Client: My target is a PWI domain-containing protein from Acanthomorphata: MADLEQWVKDRLHDILGLSDRHVAQFIIGTARKSSSQQDFVSRLKQTGTIDIDQNVVAFAEELYEKVST

The starting design is an antibody Fv: VH: QVQLVESGGGVVQPGRSLRLSCAASGFTFSRYNMHWVRQAPGKGLEWVAVILVIIGAKYYADSVKGRFTISRDNSKNTLYLQMNSLRAEDTAVYYCARPLRVSSRGFWILAIWGQGTMVTVSS VL: DIQMTQSPSTLSASVGDRVTITCRASQSIKSYLAWYQQKPGKAPKLLIYKASTLQSGVPLRFSGSGSGTEFTLTISSLQPDDFATYYCQQYYSGLTFGQGTKVEIK

Backbone model:
Amino acid sequence: MADLEQWVKDRLHDILGLSDRHVAQFIIGTARKSSSQQDFVSRLKQTGTIDIDQNVVAFAEELYEKVST
Amino acid sequence: QVQLVESGGGVVQPGRSLRLSCAASGFTFSRYNMHWVRQAPGKGLEWVAVILVIIGAKYYADSVKGRFTISRDNSKNTLYLQMNSLRAEDTAVYYCARPLRVSSRGFWILAIWGQGTMVTVSS
Amino acid sequence: DIQMTQSPSTLSASVGDRVTITCRASQSIKSYLAWYQQKPGKAPKLLIYKASTLQSGVPLRFSGSGSGTEFTLTISSLQPDDFATYYCQQYYSGLTFGQGTKVEIK
Repeated sequence: MADLEQWVKDRLHDILGLSDRHVAQFIIGTARKSSSQQDFVSRLKQTGTIDIDQNVVAFAEELYEKVST
Repeated sequence: QVQLVESGGGVVQPGRSLRLSCAASGFTFSRYNMHWVRQAPGKGLEWVAVILVIIGAKYYADSVKGRFTISRDNSKNTLYLQMNSLRAEDTAVYYCARPLRVSSRGFWILAIWGQGTMVTVSS
Repeated sequence: DIQMTQSPSTLSASVGDRVTITCRASQSIKSYLAWYQQKPGKAPKLLIYKASTLQSGVPLRFSGSGSGTEFTLTISSLQPDDFATYYCQQYYSGLTFGQGTKVEIK
């Protein structure tokens, strides 16, 4: 779990230019609550938290896969 | 029209507190991370703080950590800066700024600025 | 923290001159650099982001280039309206401004 949080923090730095534990934990929790990769991407879009582009979609898909297994 | 208007500046003694407001209009305020930037007289720009939409996360320049608090009230389209334990070095024009983008690295690019409000900290 | 150093601090030039301002980062910021113009008594105005992308409404005589640690802002033919102070800003990690370059028109 600490490894997942750190992986997300590193990806958030790539995407947002900052790394924050509480933001990472929120995104992980959102992925765990989602019913599909598409639902997770939709939740990120709806919050206005992260612009949806190819890098964000790839991140979201990879995170969802990590929390689903 | 997209507009930011700062208010609440003034002359205060060291050690006192002051609260700045930034009234936003012409855009969906609640979707944007928001920044404060300051400029001491005759000096360059210094980033002060940002408040994120995501979980209301807040970040500060080291020079103001523990003394300043950024906050927002989306129902009033207003950004705030609470400045406690003011020092002479805090004397500056304070700008609020809206980013170019709602998120991604573009939220650090400051596209819309207010006209600023002057804070003078002197004995 | 990433430090941004501009050169020169002050530059005097004539209308029509080609003006170049340099910005150096203390570590690689890739292309995550913005340029701002500020006239006396006014708020800064965004000119360029992502090192070379012109903001809407900015005259074509302004251009930006560079990546990594070295960046330039160029004004191809200086106009009277270009008298101002120019700031670079990194956004690779957080936000840091350079100290500014004042352009004086003779």

How does it sit on the target?

Consultant: The structures and binding effects here all come from computation, and none is an experimental measurement. I mark antibody residues HC or LC for heavy or light chain, numbered sequentially along each; unmarked residues are the target's.

In CDR-H2, HC I54 and HC I55 cover a largely hydrophobic helical patch around V23 and F26. In CDR-H3, HC F107 and HC W108 lie against L18, while HC R105 hydrogen-bonds to the backbone of H13, D14 and I15. CDR-L3 reaches H13 and G17.

Client: What does LC S93R do? That CDR-L3 serine lies against H13 and hydrogen-bonds to it.

Consultant: It is predicted to be deleterious. Arginine still touches H13, but the hydrogen bond disappears. A short hydroxyl side chain probably reaches the histidine at a better distance and angle. We keep the starting design.

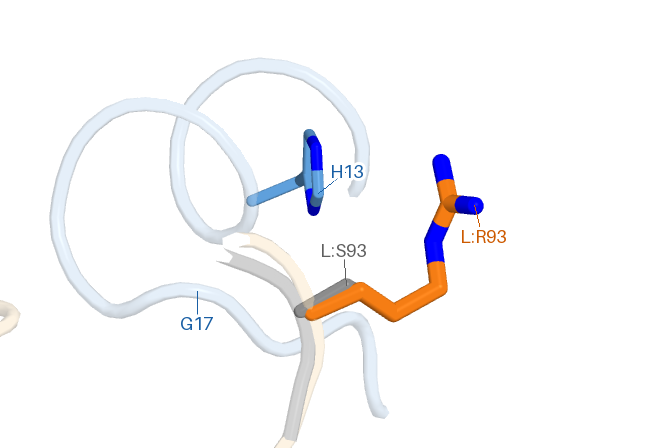
LC S93R beside target H13 and G17, with the old side chain in gray, the new one in orange and target residues in blue. These views use one predicted model apiece and draw its polar contacts as dashes; the description keeps to bonds found in a majority of the models.

Client: And HC I54A? The isoleucine contacts V23, F26, I27 and T49.

Consultant: Predicted affinity decreases sharply, and the antibody has no reliable modelled placement. A methyl group is presumably too small to fill the space among those side chains. The isoleucine stays.

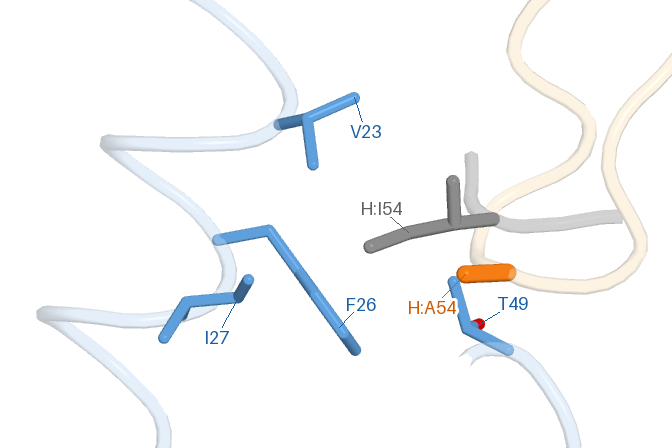
HC I54A with target V23, F26, I27 and T49.

Client: What about HC I54R, against the same patch?

Consultant: That is predicted to be strongly deleterious, again without a trustworthy binding arrangement. Arginine has plenty of bulk, but its charge would be costly to bury here. Together with alanine, it suggests the site needs both size and nonpolar character.

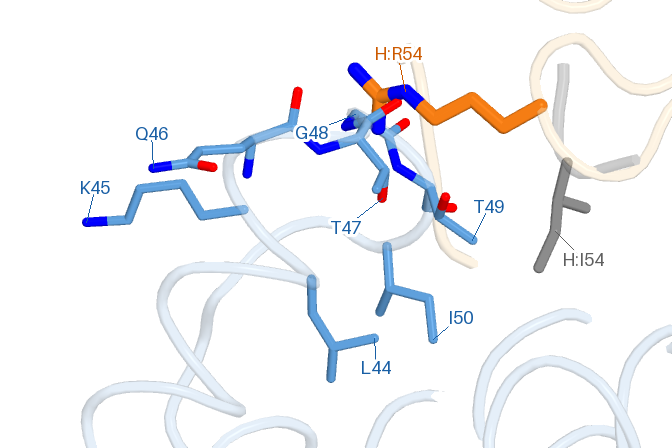
HC I54R laid onto the earlier design's pose, with target residues L44 through I50.

Client: In CDR-H3, HC S103 rests on T49 and I50 and hydrogen-bonds to D51, including its backbone. How does HC S103D fare?

Consultant: Predicted affinity increases, and this becomes the working design. The aspartate only grazes D51 and D53. Elsewhere, HC R101 gains a salt bridge with D51 and HC V53 meets G48, while HC R105 loses its I15 hydrogen bond and G17 contact. An acid beside two acids is an unlikely attraction, so the benefit may come from the loop resettling and letting HC R101 pair with D51.

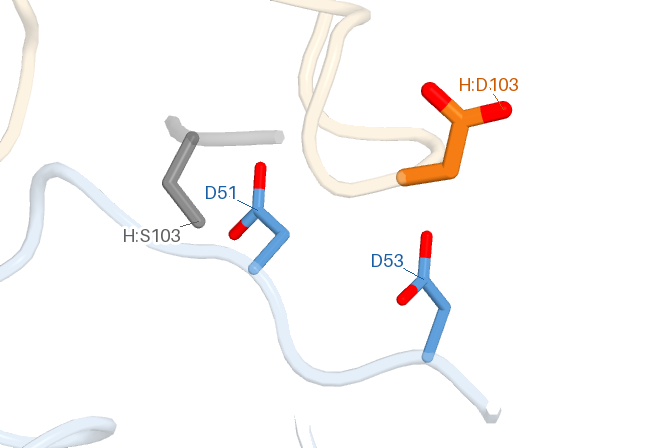
HC S103D near target D51 and D53, with the old binder laid onto the new pose.

Client: Then HC D103G, replacing that lightly touching aspartate?

Consultant: This is predicted to be beneficial, and it is carried forward as the working design. Glycine just brushes D51, I52 and D53. HC L52 now reaches L18, and HC I54 picks up I50 while giving up T47; hydrogen bonds from HC N33 and HC I54 to T49 also go. Glycine plausibly removes charge repulsion and lets the loop bend more freely.

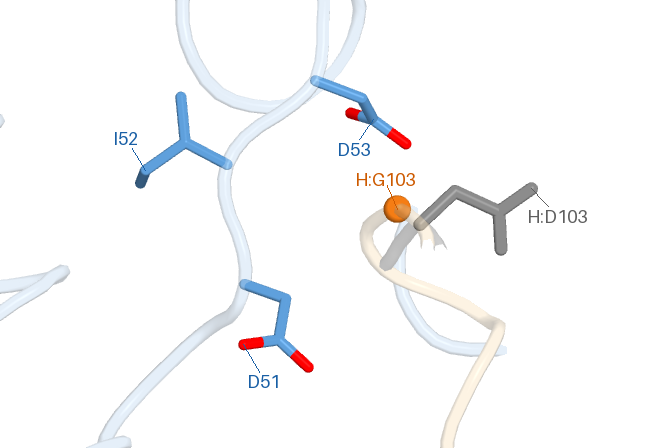
HC D103G with target D51, I52 and D53.

Client: Next door, HC S104 hydrogen-bonds to the I15 backbone and, through both side chain and backbone, to D53. What happens with HC S104W?

Consultant: There is a large decrease in predicted affinity, so the serine stays. Tryptophan reaches in among L12, I15, L16, I27, L44, I50 and V56, but the serine's hydrogen bonds vanish, as does the HC R101 salt bridge. The added hydrophobic contact apparently cannot make up for a disrupted polar network.

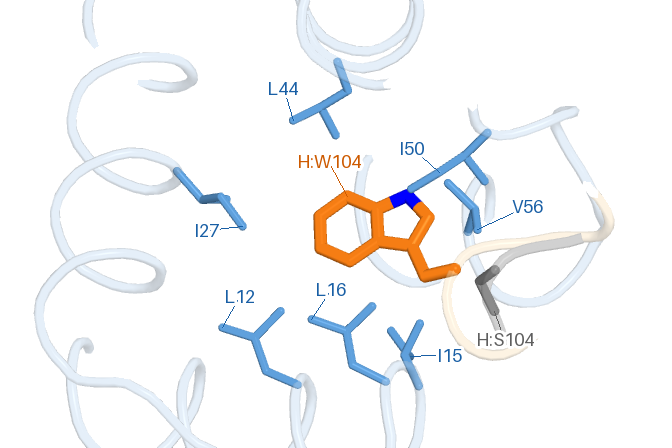
HC S104W with target L12, I15, L16, I27, L44, I50 and V56.

Client: Back in CDR-H2, HC I55 lies against H22, V23 and F26. What of HC I55G?

Consultant: It is predicted to be highly deleterious and is set aside. Glycine keeps no lasting contact with the target. HC R101 gains a hydrogen bond to the G48 backbone and HC S104 presses against I15, but these seem poor compensation for uncovering the helix face.

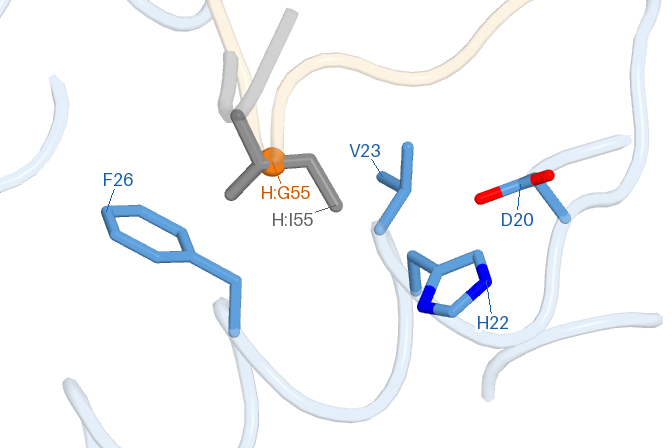
HC I55G with target D20, H22, V23 and F26.

Client: How about HC R31M in CDR-H1, where the arginine only skims T47 and G48?

Consultant: The substitution is predicted to be neutral, so the working design stands. Methionine settles against T47, and HC L52 loses its L18 contact. This position probably lies at the rim, where neither charge nor a little extra packing matters much.

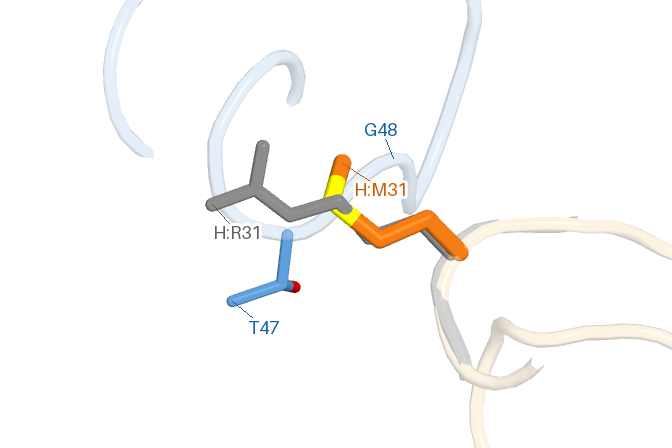
HC R31M with target T47 and G48.

Client: What if HC S104L replaces the serine that bonds to I15 and D53?

Consultant: Predicted affinity decreases steeply. Leucine touches I15 and N55 but makes none of those hydrogen bonds. HC R105 also loses its bond to the D14 backbone, although new ones form from HC N33 to T49 and HC Y59 to D20. As with tryptophan, a larger hydrophobic group seems ill suited to replacing a small polar anchor. We retain serine.

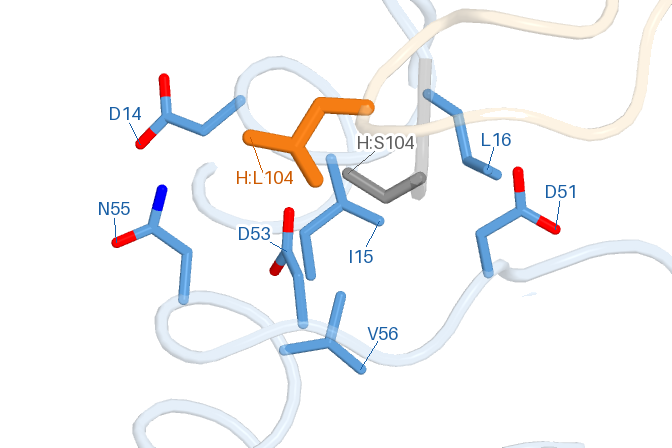
HC S104L with target D14, I15, L16, D51, D53, N55 and V56.

Client: And HC G103P? The glycine makes only glancing contact with D51, I52 and D53.

Consultant: Proline is predicted to be deleterious, so glycine remains. The ring rests on D51 and D53, and HC N33 and HC L52 gain contacts with T49. However, HC S104 loses its bond to I15 and its backbone bond to D53. Proline's restricted backbone likely holds that neighboring serine out of position.

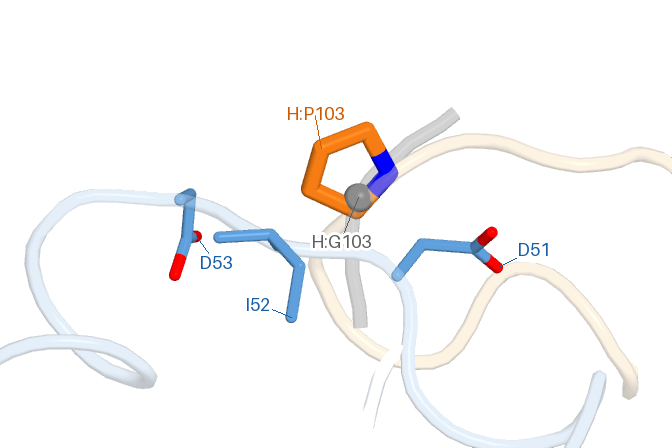
HC G103P with target D51, I52 and D53.

Client: HC L100, also in CDR-H3, scarcely reaches D51. What does HC L100F give?

Consultant: A large drop in predicted affinity, so we keep leucine. Phenylalanine has no persistent target contact. HC I54 shifts from I50 toward T47, and HC R101 stops packing against D51. The position's own contacts don't explain so large an effect; perhaps the ring disturbs the loop's shape.

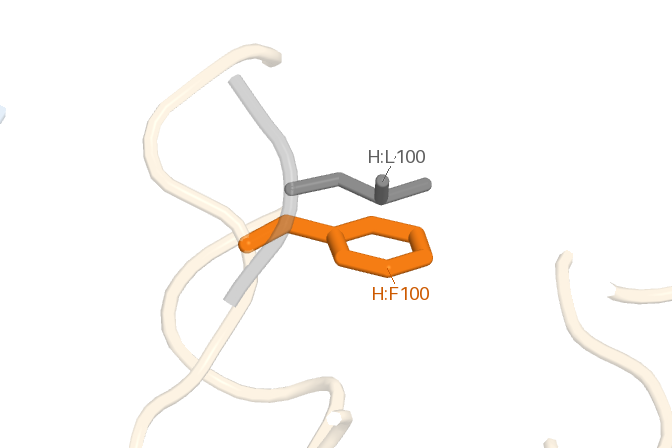
HC L100F, with no target residue near enough to be drawn.

Client: In the working design, HC I54 touches V23, F26, I27, T49 and I50. How does HC I54D compare?

Consultant: It is predicted to be severely deleterious and is not kept. Aspartate sits against T47 and hydrogen-bonds to the G48 backbone, abandoning the hydrophobic patch. HC I55 loses H22 as well. New hydrogen bonds from HC R31 to Q46 and HC V53 to T49 evidently don't compensate. Like alanine and arginine, aspartate lacks the nonpolar bulk this spot appears to need.

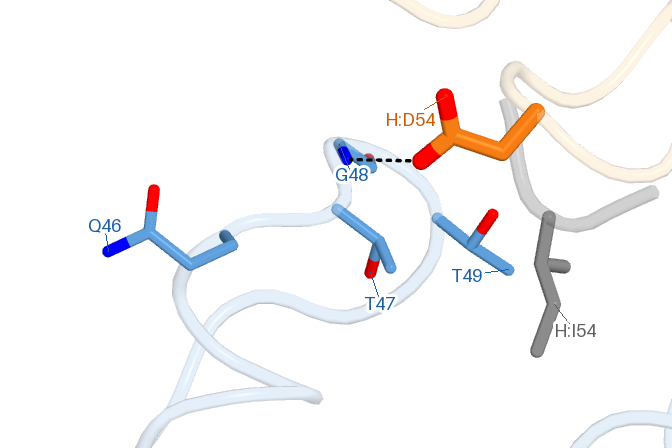
HC I54D with target Q46, T47, G48 and T49, the old binder laid onto the new pose.

Client: What about HC I55L, at the isoleucine covering H22, V23 and F26?

Consultant: Predicted affinity decreases, though less than with glycine, and isoleucine stays. Leucine touches the same residues, while HC Y59 gains a hydrogen bond to D20 and HC L52 leaves L18. These contacts offer no clear explanation. Isoleucine's branching near the backbone may simply fit the surface better.

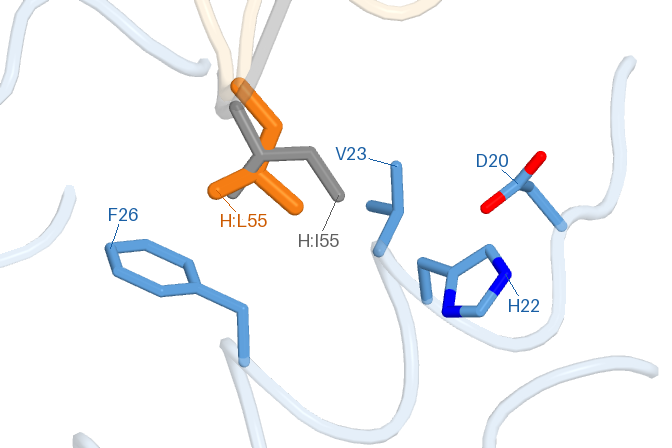
HC I55L with target D20, H22, V23 and F26.

Client: HC R101 lies against D51 and forms a salt bridge with it. What is the effect of HC R101E?

Consultant: The charge reversal is predicted to be deleterious, so arginine remains. Glutamate holds no stable contact, and HC I54 slips from I27 and I50 toward T47. Replacing attraction to D51 with repulsion probably shifts the antibody along this edge.

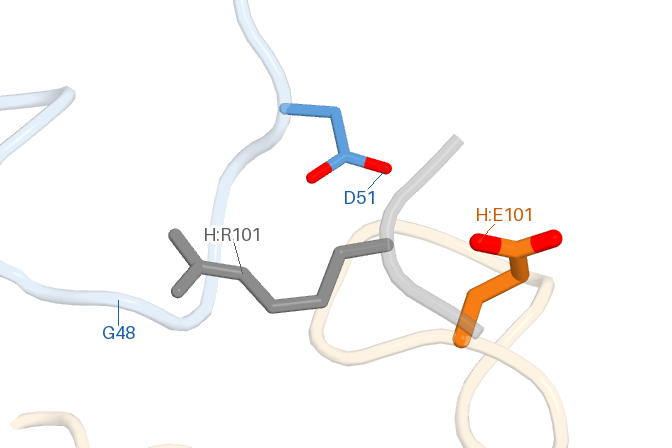
HC R101E with target G48 and D51.

Client: And HC Y59S? That CDR-H2 tyrosine rests on L18 and D20.

Consultant: Predicted affinity is essentially unchanged, and the working design keeps its tyrosine. Serine makes no sustained contact, so the ring seems to contribute little, perhaps because HC F107 and HC W108 already cover L18.

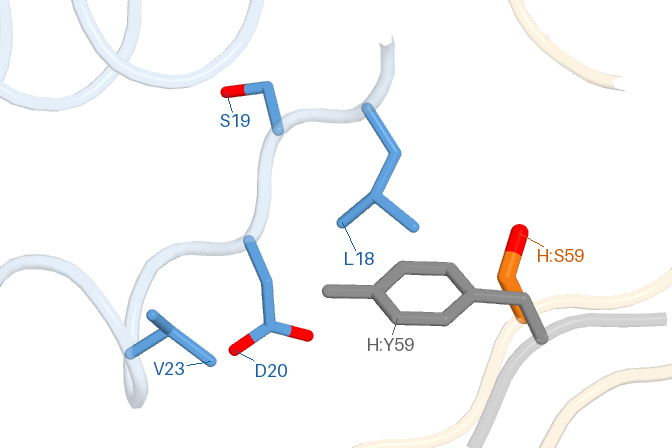
HC Y59S with target L18, S19, D20 and V23.

Client: Which design is best overall?

Consultant: The one carrying HC S103G, reached by way of aspartate. Its predicted affinity is far higher than the starting design's, and its interface is modelled with confidence. Its sequence is: VH: QVQLVESGGGVVQPGRSLRLSCAASGFTFSRYNMHWVRQAPGKGLEWVAVILVIIGAKYYADSVKGRFTISRDNSKNTLYLQMNSLRAEDTAVYYCARPLRVGSRGFWILAIWGQGTMVTVSS VL: DIQMTQSPSTLSASVGDRVTITCRASQSIKSYLAWYQQKPGKAPKLLIYKASTLQSGVPLRFSGSGSGTEFTLTISSLQPDDFATYYCQQYYSGLTFGQGTKVEIK

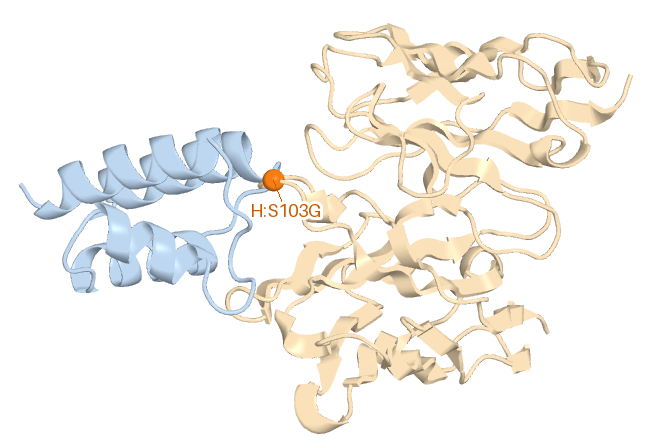
The whole final complex, with the target in pale blue, the binder in pale orange and the position that differs from the start as orange spheres.

Client: So what does this target want from a binder?

Consultant: The predictions favor isoleucines at HC 54 and HC 55, covering the hydrophobic patch around V23 and F26. Near D51 and D53, they favor a positive charge at HC 101, flexible glycine at HC 103 and a small hydrogen-bonding serine at HC 104. Serine also suits LC 93, facing H13. HC R105, HC F107 and HC W108 hold the H13 to L18 stretch, though no substitution tests them. HC 31 and HC 59 each tolerate the replacement tried.

The predictions argue against small or charged residues on the hydrophobic patch, leucine at HC 55, an acid at HC 101, proline at HC 103, bulky hydrophobic groups at HC 104, phenylalanine at HC 100 and arginine at LC 93.